Changing an antibody interface with replication protein A

An aspartate lies on a strand of the Psyllidae replication protein A 14 kDa subunit, between a short acidic loop and a glutamine. The site around it, a mixture of polar and hydrophobic side chains, was the target for an antibody Fv. All structures were modelled, and every outcome here comes from a predicted interface score rather than a measured affinity.

Target sequence: MPAEIKEGISMRYSVNGSMLIKYMDQPITMIGMFIRASPDGRSFSIQAPDDQVVNCTLADVLTEPLSGYMMVVGKSRGKHGIECDDYIQLPSDKFDLGTYNQAVTIIDSIPNPWR

Starting antibody: VH: QVQLVQSGAEVKKPGSSVKVSCKASGYTFDNQITHWVRQAPGQGLEWIGYIILSDGFTEYNQKFKDKATITADESTNTAYMELSSLRSEDTAVYYCARLGFGTHYWGQGTLVTVSS VL: DIQMTQSPSTLSASVGDRVTITCSASSSQSSRHWYQQKPGKAPKLLIYTTSNLYSGVPARFSGSGSGTEFTLTISSLQPDDFATYYCHQNRGLIWTFGQGTKVEVK

Backbone model:
């Protein structure tokens, strides 16, 4: 089990789009492909590993153009998407989101996989 | 397993319009994306545009911006594409598709024939 | 307008040949895929995201690429492989297809 699963430590879950409702209001990480930013630069959307479109809201206005694969760190807002705390542009055009989606789905299906 | 089923072949006269449907089964996901692609006889694949079913957001290949109108009915998990002012060069097989990162689904195609 | 260049347009080959088809994408920040299409049928996914073999696709198919260049290789052509192949780029839900490569019996 990863050491970060301890009493008093918040769990951060690696999720796809369909899992957002399950993890409502909890800290999550999602990898997806950038689609577009809003005109005011205060949100952007990604295509999740399970092909869903997920909206990511930002506290600060975007200052650079985004493209390609991204890791989004934030809090799930369920159907409203992700309240984004931070994001990282990934440099790889070879990232296998299909395999990643299988992995997050399998881990989520196991009761307490980190015992 | 998702299956995309399109409406049947159409024979149309120049100047008329046609509306092709694409119904998905096996999914209940919000925010699904349906793309439309055409293939004229003996030609390659051309992307027309997409729609996000949950909010109706669309984006088009500039070539088809004044030709195609893509709509959806999320409650029936169905996307539609209407082609207007048909001309003989619009004769093609039209496909809907839902493609992702390791999954893909194509409709069976809808032949639209435009002739006098 | 985003462009994608696929070559060759037509390829004559015999069973057992090694076949290579190439595409140049317009951006390295896109997902790239390969499709097979036979007459009267919808395209069939072979390789997704440059190098990943789709479930059920024979192992003789492989994909590779770096930067904006990517290739499809058939290590030993089989009779079922005579078809048209398309490369595909997805960048922010904007799709571009190569013009296709028809692989014909020599």
């Amino acid at each position: 089990m990863p050491a970060e699963i301890k009493e008093g430590i918040s769990m951060r879950y690696s999720v796809n789009g369909s899992m957002l409702i399950k993890y409502m209001d909890q800290p999550i990480t999602m990898i997806g492909m950038f689609i577009r930013a809003s005109p005011d630069g205060r949100s952007f959307s990604i295509q999740a590993p399970d092909d869903q479109v997920v909206n990511c809201t930002l506290a600060d206005v975007l200052t650079e153009p985004l493209s390609g694969y991204m890791m989004v760190v934030g809090k799930s807002r369920g159907k409203h998407g992700i309240e984004c705390d931070d994001y990282i542009q990934l440099p790889s055009d070879k990232f296998d989101l299909g395999t990643y989606n299988q992995a997050v789905t399998i881990i989520d299906s196991i009761p307490n996989p980190w015992r | 397993q998702v299956q995309l089923v399109q409406s049947g072949a159409e024979v149309k006269k120049p100047g008329s319009s046609v509306k092709v449907s694409c119904k998905a089964s096996g999914y209940t996901f919000d925010n699904q994306i349906t793309h439309w692609v055409r293939q004229a006889p003996g030609q390659g694949l051309e992307w027309i545009g997409y729609i996000i079913l949950s909010d109706g957001f669309t984006e088009y290949n500039q070539k088809f911006k004044d030709k195609a109108t893509i709509t959806a009915d999320e409650s029936t998990n169905t996307a539609y594409m209407e082609l207007s002012s048909l001309r003989s060069e619009d004769t093609a097989v039209y496909y809907c598709a839902r493609l992702g990162f390791g999954t893909h689904y194509w409709g069976q195609g809808t032949l639209v024939t435009v002739s006098s | 307008d985003i462009q994608m260049t696929q070559s060759p347009s037509t390829l004559s080959a015999s069973v057992g040949d090694r076949v290579t088809i190439t595409c140049s994408a317009s951006s390295s920040q896109s997902s790239r895929h390969w499709y097979q299409q036979k007459p009267g049928k919808a395209p069939k996914l072979l390789i997704y995201t440059t190098s990943n073999l789709y479930s059920g696709v024979p192992a003789r198919f492989s994909g590779s690429g770096s930067g904006t260049e990517f290739t499809l290789t058939i290590s030993s052509l089989q009779p079922d492989d005579f078809a048209t192949y398309y490369c595909h780029q997805n960048r922010g839900l904007i799709w571009t297809f190569g013009q296709g490569t028809k692989v014909e019996v020599k």

Numbering runs sequentially along each chain. Antibody residues are marked heavy-chain or light-chain, and unmarked residues belong to the target. The aspartate is Asp51. Each variant was made from, and compared with, the best design so far, called the incumbent.

The first variant changed heavy-chain threonine 103 to phenylalanine, light-chain serine 31 to threonine and light-chain asparagine 90 to serine. The threonine had hydrogen-bonded to Asp51, while the serine grazed Met33 and Tyr69 and the asparagine grazed Met33 and Gln47. The variant scored below the incumbent. Phenylalanine lay against Asp51 but had no hydroxyl to offer it, a plausible cost, although the light-chain changes, whose contacts stayed faint, may have contributed.

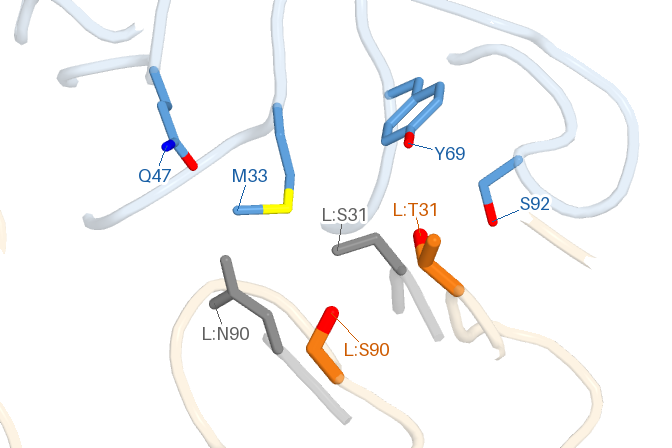
Light-chain serine 31 to threonine and asparagine 90 to serine near Met33, Gln47 and Tyr69, with old side chains gray, new ones orange and target residues blue. Here and below, any dashes link polar atoms that lie close in one sampled model; some don't hold up in repeat predictions, and the text doesn't count them.

Next came light-chain glutamine 29 to asparagine and light-chain threonine 49 to tyrosine, replacing residues that rested on Ser67 and Lys94, respectively. This pair was inferior by the score. The antibody took a different pose, with the asparagine just reaching Tyr69 and the tyrosine lying against Asp50 and hydrogen-bonding to the backbone of Pro49 and Asp51. These bonds apparently did not compensate for the rearrangement.

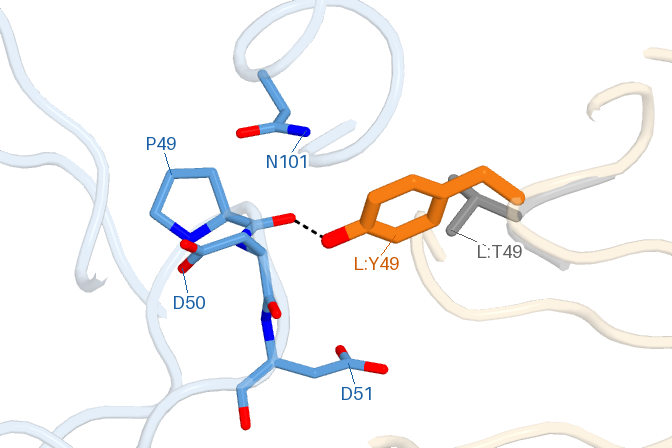
Light-chain threonine 49 to tyrosine near Pro49, Asp50 and Asp51, with the old binder laid onto the new pose.

Heavy-chain phenylalanine 101 to leucine was tried alone. This CDR-H3 residue had nestled among Met33, Gln47, Ala48, Pro49 and Leu97, with its backbone hydrogen-bonded to Asp51 and the backbone of Gly98. The variant was far less likely to bind, by the model, and could not be placed reliably. Leucine is hydrophobic too, but its branched shape may have been a poor substitute for a flat ring.

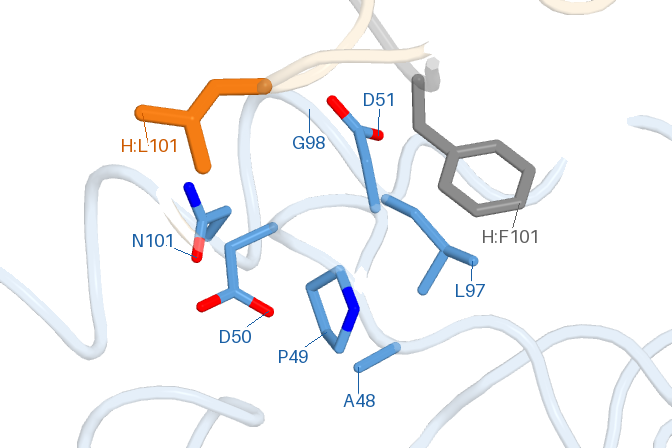
Heavy-chain phenylalanine 101 to leucine near Pro49, Asp51 and Leu97, laid onto the earlier pose.

Heavy-chain phenylalanine 101 to leucine was then paired with light-chain serine 28 to leucine, at a position that had brushed Asp93. The pair scored far below the incumbent. Again no dependable pose emerged, and the heavy-chain change was enough to account for that.

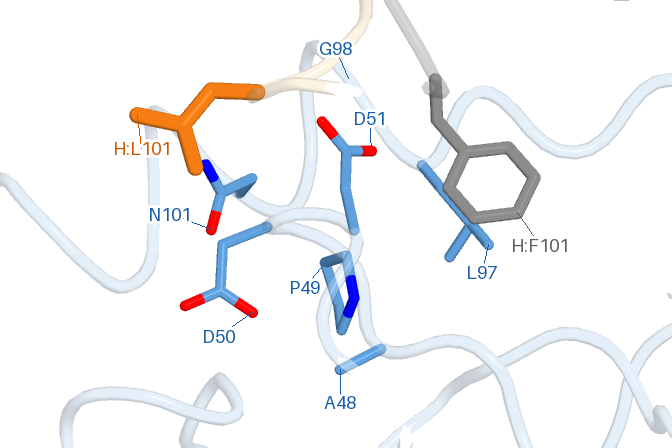
Heavy-chain phenylalanine 101 to leucine near Ala48, Leu97 and Gly98, laid onto the earlier pose.

Another variant combined heavy-chain phenylalanine 101 to glycine, heavy-chain aspartate 30 to serine and light-chain glycine 92 to aspartate. The aspartate had skimmed Gln52, and the light-chain glycine lay at the edge of Met33, Phe34 and Ile35. The combination was greatly inferior by the score. Its pose was uncertain; both removing the ring and placing a charge beside hydrophobic residues were possible causes.

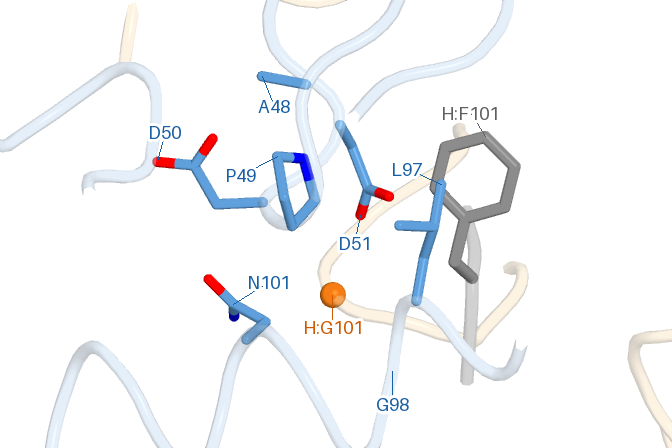
Heavy-chain phenylalanine 101 to glycine near Pro49, Asp51 and Leu97, laid onto the earlier pose.

Heavy-chain asparagine 31 to lysine came with light-chain serine 30 to tryptophan and light-chain leucine 93 to isoleucine. The asparagine had touched Val53 and hydrogen-bonded to its backbone, the serine had grazed Asp93, and the leucine had rested on Ile35. By the model, this variant was less likely to bind. Lysine bonded to the backbone of Lys79 and kept a main-chain bond to Val53, tryptophan spread over Met33, Ser67, Gly68 and Ser92, and isoleucine stayed on Ile35. Light-chain Asn52 lost its packing on Asp96, but the contacts gave no clear explanation.

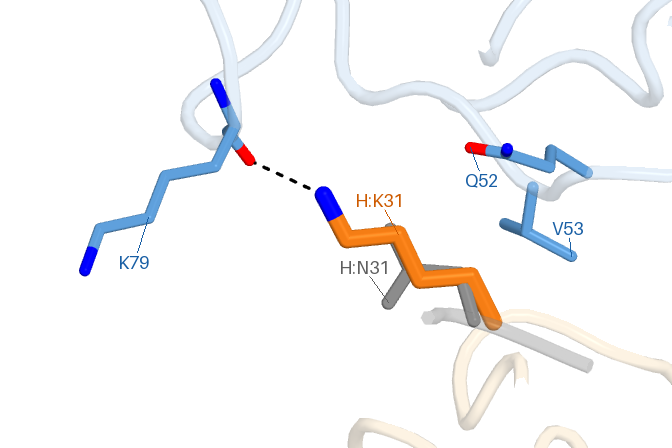
Heavy-chain asparagine 31 to lysine beside Gln52, Val53 and Lys79.

Heavy-chain phenylalanine 57 to alanine and light-chain asparagine 52 to serine altered residues lying against Arg36 and Asp96, respectively. The score was essentially unchanged, and the incumbent stayed. Alanine scarcely reached Arg36, while serine hydrogen-bonded to Asp96 and light-chain Tyr48 eased away from it. Either these contacts mattered little or the gains and losses cancelled.

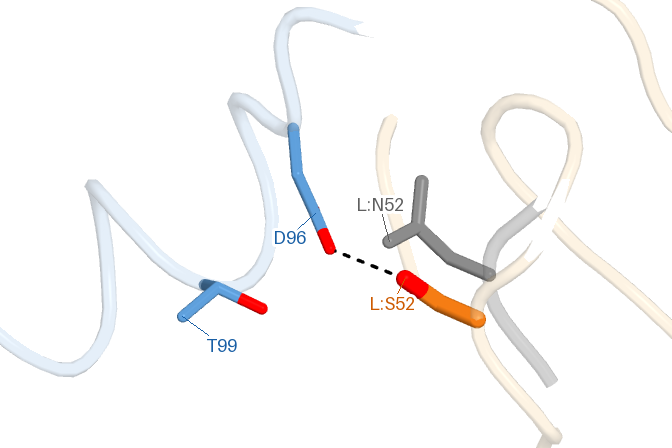
Light-chain asparagine 52 to serine beside Asp96 and Thr99.

Heavy-chain threonine 103 to leucine changed only the residue whose side chain hydrogen-bonded to Asp51. It scored far below the incumbent. Leucine made only glancing contact with the aspartate, and heavy-chain Ile52 came off Val53. A carboxylate sheltered from water needs hydrogen-bond donors, which suggests why a hydrocarbon served so poorly here.

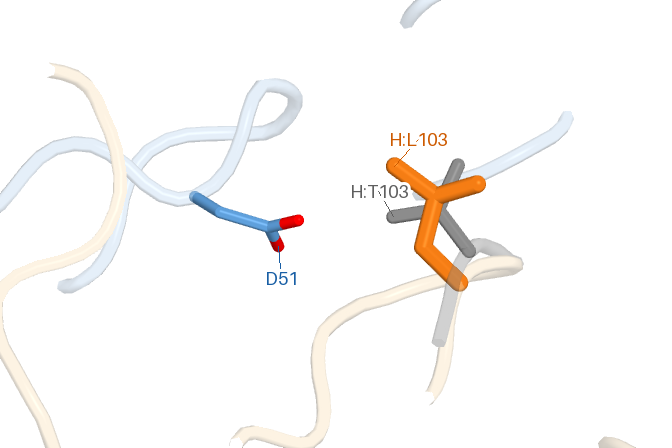
Heavy-chain threonine 103 to leucine beside Asp51.

Heavy-chain phenylalanine 101 to glycine was now tried by itself, removing the ring from between Met33, Pro49 and Leu97. The variant scored about level with the incumbent and was not kept. Its pose was different, with the glycine just brushing Gln52. The ring was therefore not indispensable to a comparable score, though it may have been needed for the original arrangement. Nor could this change alone explain the earlier triple variant's steep decline.

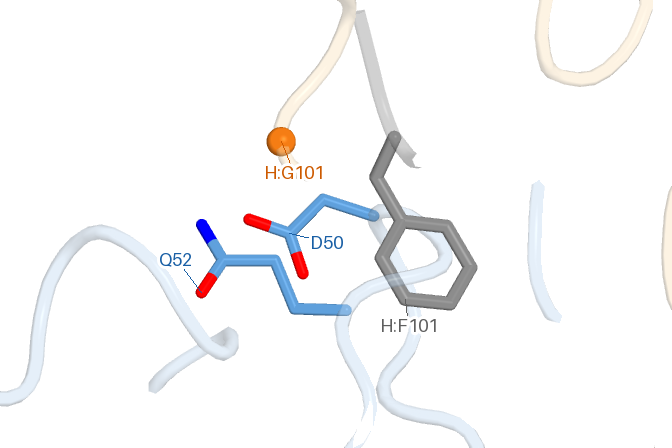
Heavy-chain phenylalanine 101 to glycine near Asp50 and Gln52, with the old binder laid onto the new pose.

Heavy-chain phenylalanine 101 to valine was combined with light-chain asparagine 90 to leucine; both old residues had reached Met33 and Gln47, the asparagine only faintly. The model made this variant far less likely to bind and gave it no trustworthy pose. Valine may have fitted the ring's place poorly, although the light-chain change could have shared the blame.

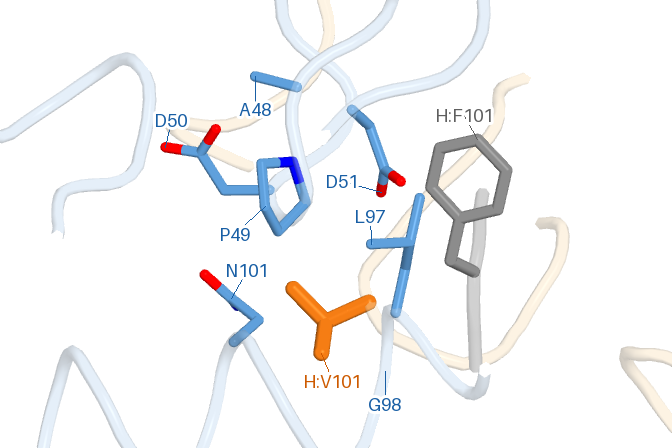
Heavy-chain phenylalanine 101 to valine near Pro49, Asp51 and Leu97, laid onto the earlier pose.

The next variant changed heavy-chain glutamine 32 to tyrosine, serine 54 to valine and phenylalanine 57 to histidine. The glutamine had grazed Gln52, the serine had no lasting contact, and the phenylalanine lay on Arg36. This design scored above the incumbent and replaced it. Tyrosine covered Asp51 and Gln52, valine just reached His80, and histidine remained on Arg36. Heavy-chain Asn31 also met His80, while light-chain Asn52 loosened from Asp96. Fuller coverage of the strand probably helped, but no single change could be credited.

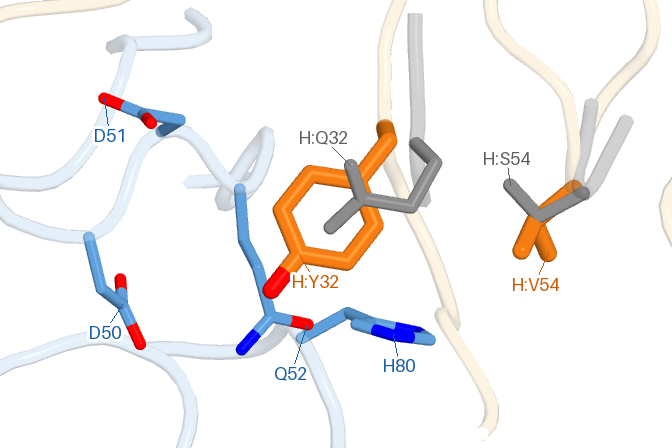
Heavy-chain glutamine 32 to tyrosine and serine 54 to valine near Asp51, Gln52 and His80.

On this background, heavy-chain phenylalanine 101 to tyrosine joined light-chain tyrosine 48 to asparagine and light-chain asparagine 90 to serine. The phenylalanine still occupied its hollow, the tyrosine skimmed Asp96, and the asparagine had no persistent contact. The variant was much inferior by the score. The new ring kept Leu97 and the backbone bond to Asp51 but lost Met33, Gln47, Ala48 and Pro49, and neither new light-chain residue engaged the target. Heavy-chain Asp55 gained a salt bridge to Arg36. The added hydroxyl may have unseated the ring, though its effect was not isolated.

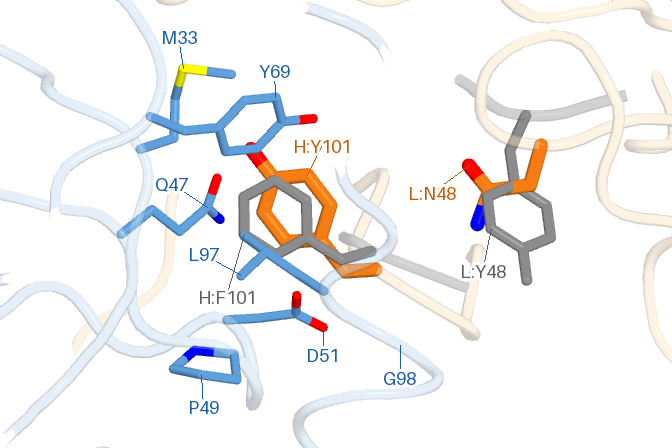
Heavy-chain phenylalanine 101 to tyrosine and light-chain tyrosine 48 to asparagine, with Met33, Gln47, Pro49 and Leu97.

Heavy-chain asparagine 31 to serine was paired with light-chain asparagine 52 to lysine. The former had touched Val53 and His80 and bonded to the Val53 backbone; the latter had brushed Asp96. The pair was more likely to bind, by the model, and became the incumbent. Serine kept the main-chain bond to Val53, lay against Gln52 and hydrogen-bonded to His80, and the salt bridge from heavy-chain Asp55 to Arg36 appeared here too. Lysine only grazed Asp96. A compact polar residue may have suited the space beside His80, but the changes were not separated.

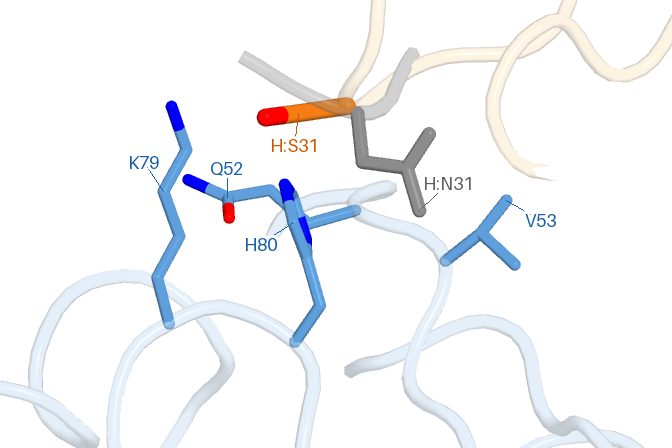
Heavy-chain asparagine 31 to serine beside Gln52, Val53 and His80.

Heavy-chain tyrosine 32 to tryptophan and heavy-chain threonine 103 to tyrosine replaced the ring over Asp51 and Gln52 and the hydroxyl bonded to Asp51. The result scored far below the incumbent. The pose shifted, and neither new residue held a steady contact. There was probably too little room around the aspartate for both larger side chains.

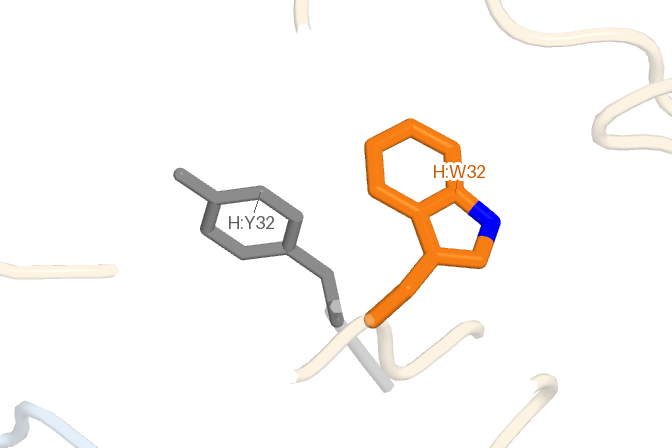
Heavy-chain tyrosine 32 to tryptophan, with the old binder laid onto the new pose and no target residue close enough to draw.

Heavy-chain histidine 57 to glutamine accompanied light-chain serine 30 to valine. The histidine had rested on Arg36, and the serine had no stable partner. This variant proved inferior by the score. Glutamine both touched and hydrogen-bonded to Arg36, and valine grazed Ser92, so the contacts did not explain the decline.

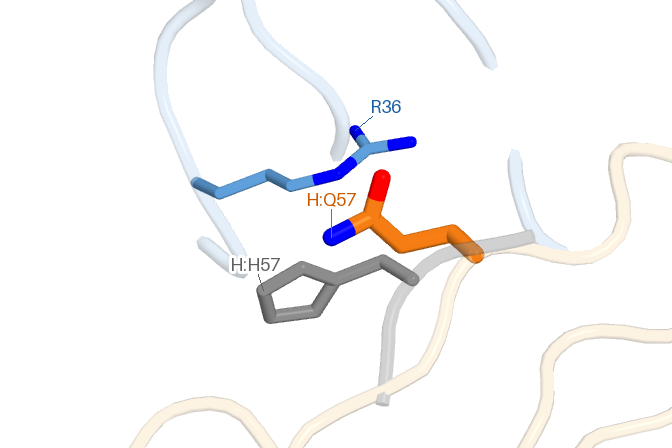
Heavy-chain histidine 57 to glutamine beside Arg36.

Heavy-chain isoleucine 33 to alanine shortened a side chain that lay against Val53. It was superior by the score and was carried forward. Alanine hardly reached Val53, but hydrogen bonds appeared from light-chain Gln29 to Ser67, light-chain Thr49 to Asp96 and light-chain Asn90 to Gln47. Removing bulk probably let the light chain settle closer to the target.

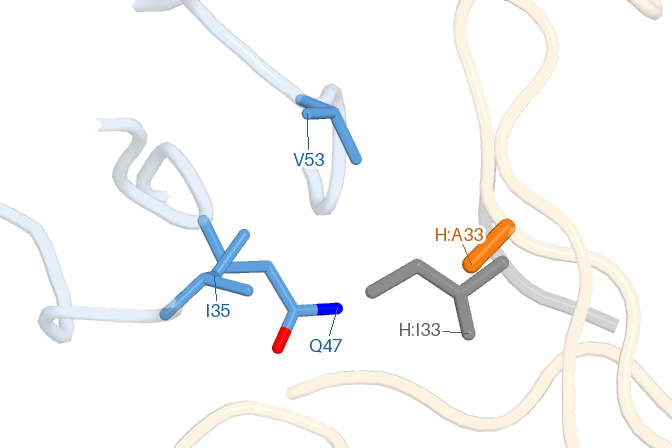
Heavy-chain isoleucine 33 to alanine near Ile35, Gln47 and Val53.

Heavy-chain aspartate 30 to glutamine replaced a residue that by now formed a salt bridge with Lys79. The score hardly moved, and the incumbent remained. Glutamine lost the bridge and only brushed His80, suggesting that the charge pair contributed little, as is common where water competes.

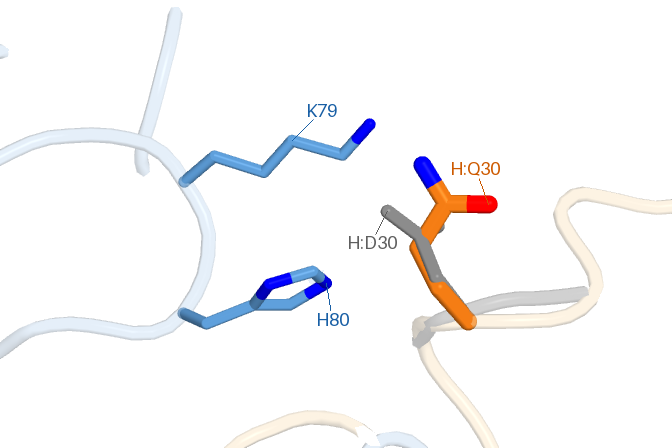
Heavy-chain aspartate 30 to glutamine near Lys79 and His80.

Heavy-chain isoleucine 52 to alanine was combined with light-chain lysine 52 to leucine. The isoleucine had rested on Val53, and the lysine now had a salt bridge with Asp96. By the model, the variant was about as likely to bind as the incumbent, which was retained. Alanine drew back from Val53, leucine lay against Asp96, and light-chain Thr49 lost its hydrogen bond there. These contacts appeared dispensable.

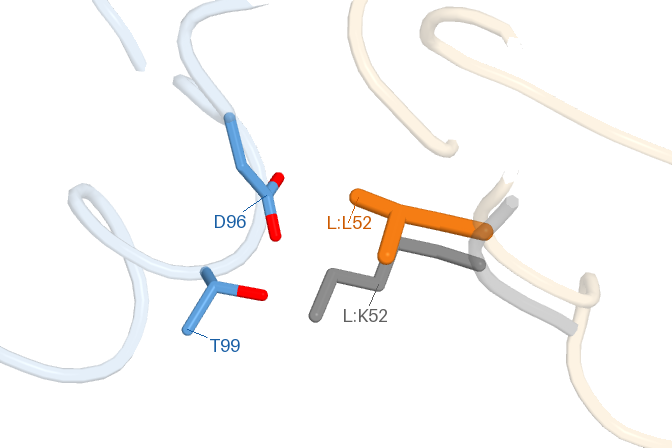
Light-chain lysine 52 to leucine beside Asp96 and Thr99.

The best design thus carried heavy-chain Ser31, Tyr32, Ala33, Val54 and His57 with light-chain Lys52. It scored far above the starting antibody, and its interface was predicted with confidence.

Final antibody: VH: QVQLVQSGAEVKKPGSSVKVSCKASGYTFDSYATHWVRQAPGQGLEWIGYIILVDGHTEYNQKFKDKATITADESTNTAYMELSSLRSEDTAVYYCARLGFGTHYWGQGTLVTVSS VL: DIQMTQSPSTLSASVGDRVTITCSASSSQSSRHWYQQKPGKAPKLLIYTTSKLYSGVPARFSGSGSGTEFTLTISSLQPDDFATYYCHQNRGLIWTFGQGTKVEVK

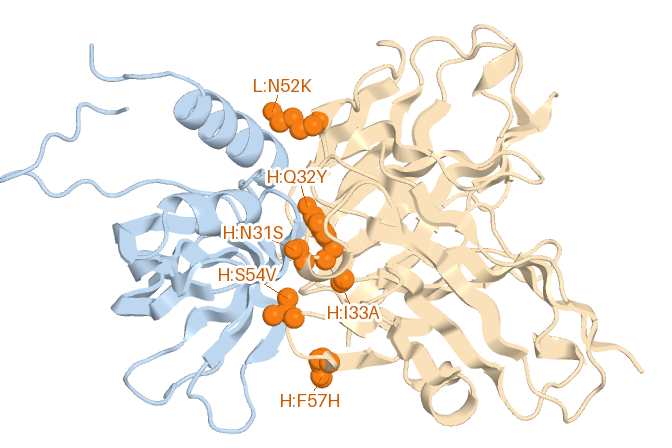
The final complex, with the target pale blue, the antibody pale orange and side chains that differ from the start as orange spheres.

The predictions favored a small hydrogen-bond donor, threonine, at heavy-chain position 103 for Asp51 and, in this pose, phenylalanine at heavy-chain position 101 against Met33, Gln47, Pro49 and Leu97. Along Gln52, Val53 and His80 they favored a small residue at heavy-chain position 33 and, as parts of combined changes, serine at 31, tyrosine at 32 and valine at 54. Arg36 was met by heavy-chain Asp55 and His57, though a ring there was not shown to be essential. The light chain supplied polar partners for Gln47, Ser67 and Asp96 and a leucine for Ile35, while the salt bridges to Lys79 and Asp96 seemed optional. The predictions argued against bulky or nonpolar residues at heavy-chain position 103, branched aliphatic residues and possibly tyrosine at 101, and adding contacts on the assumption that more must be better.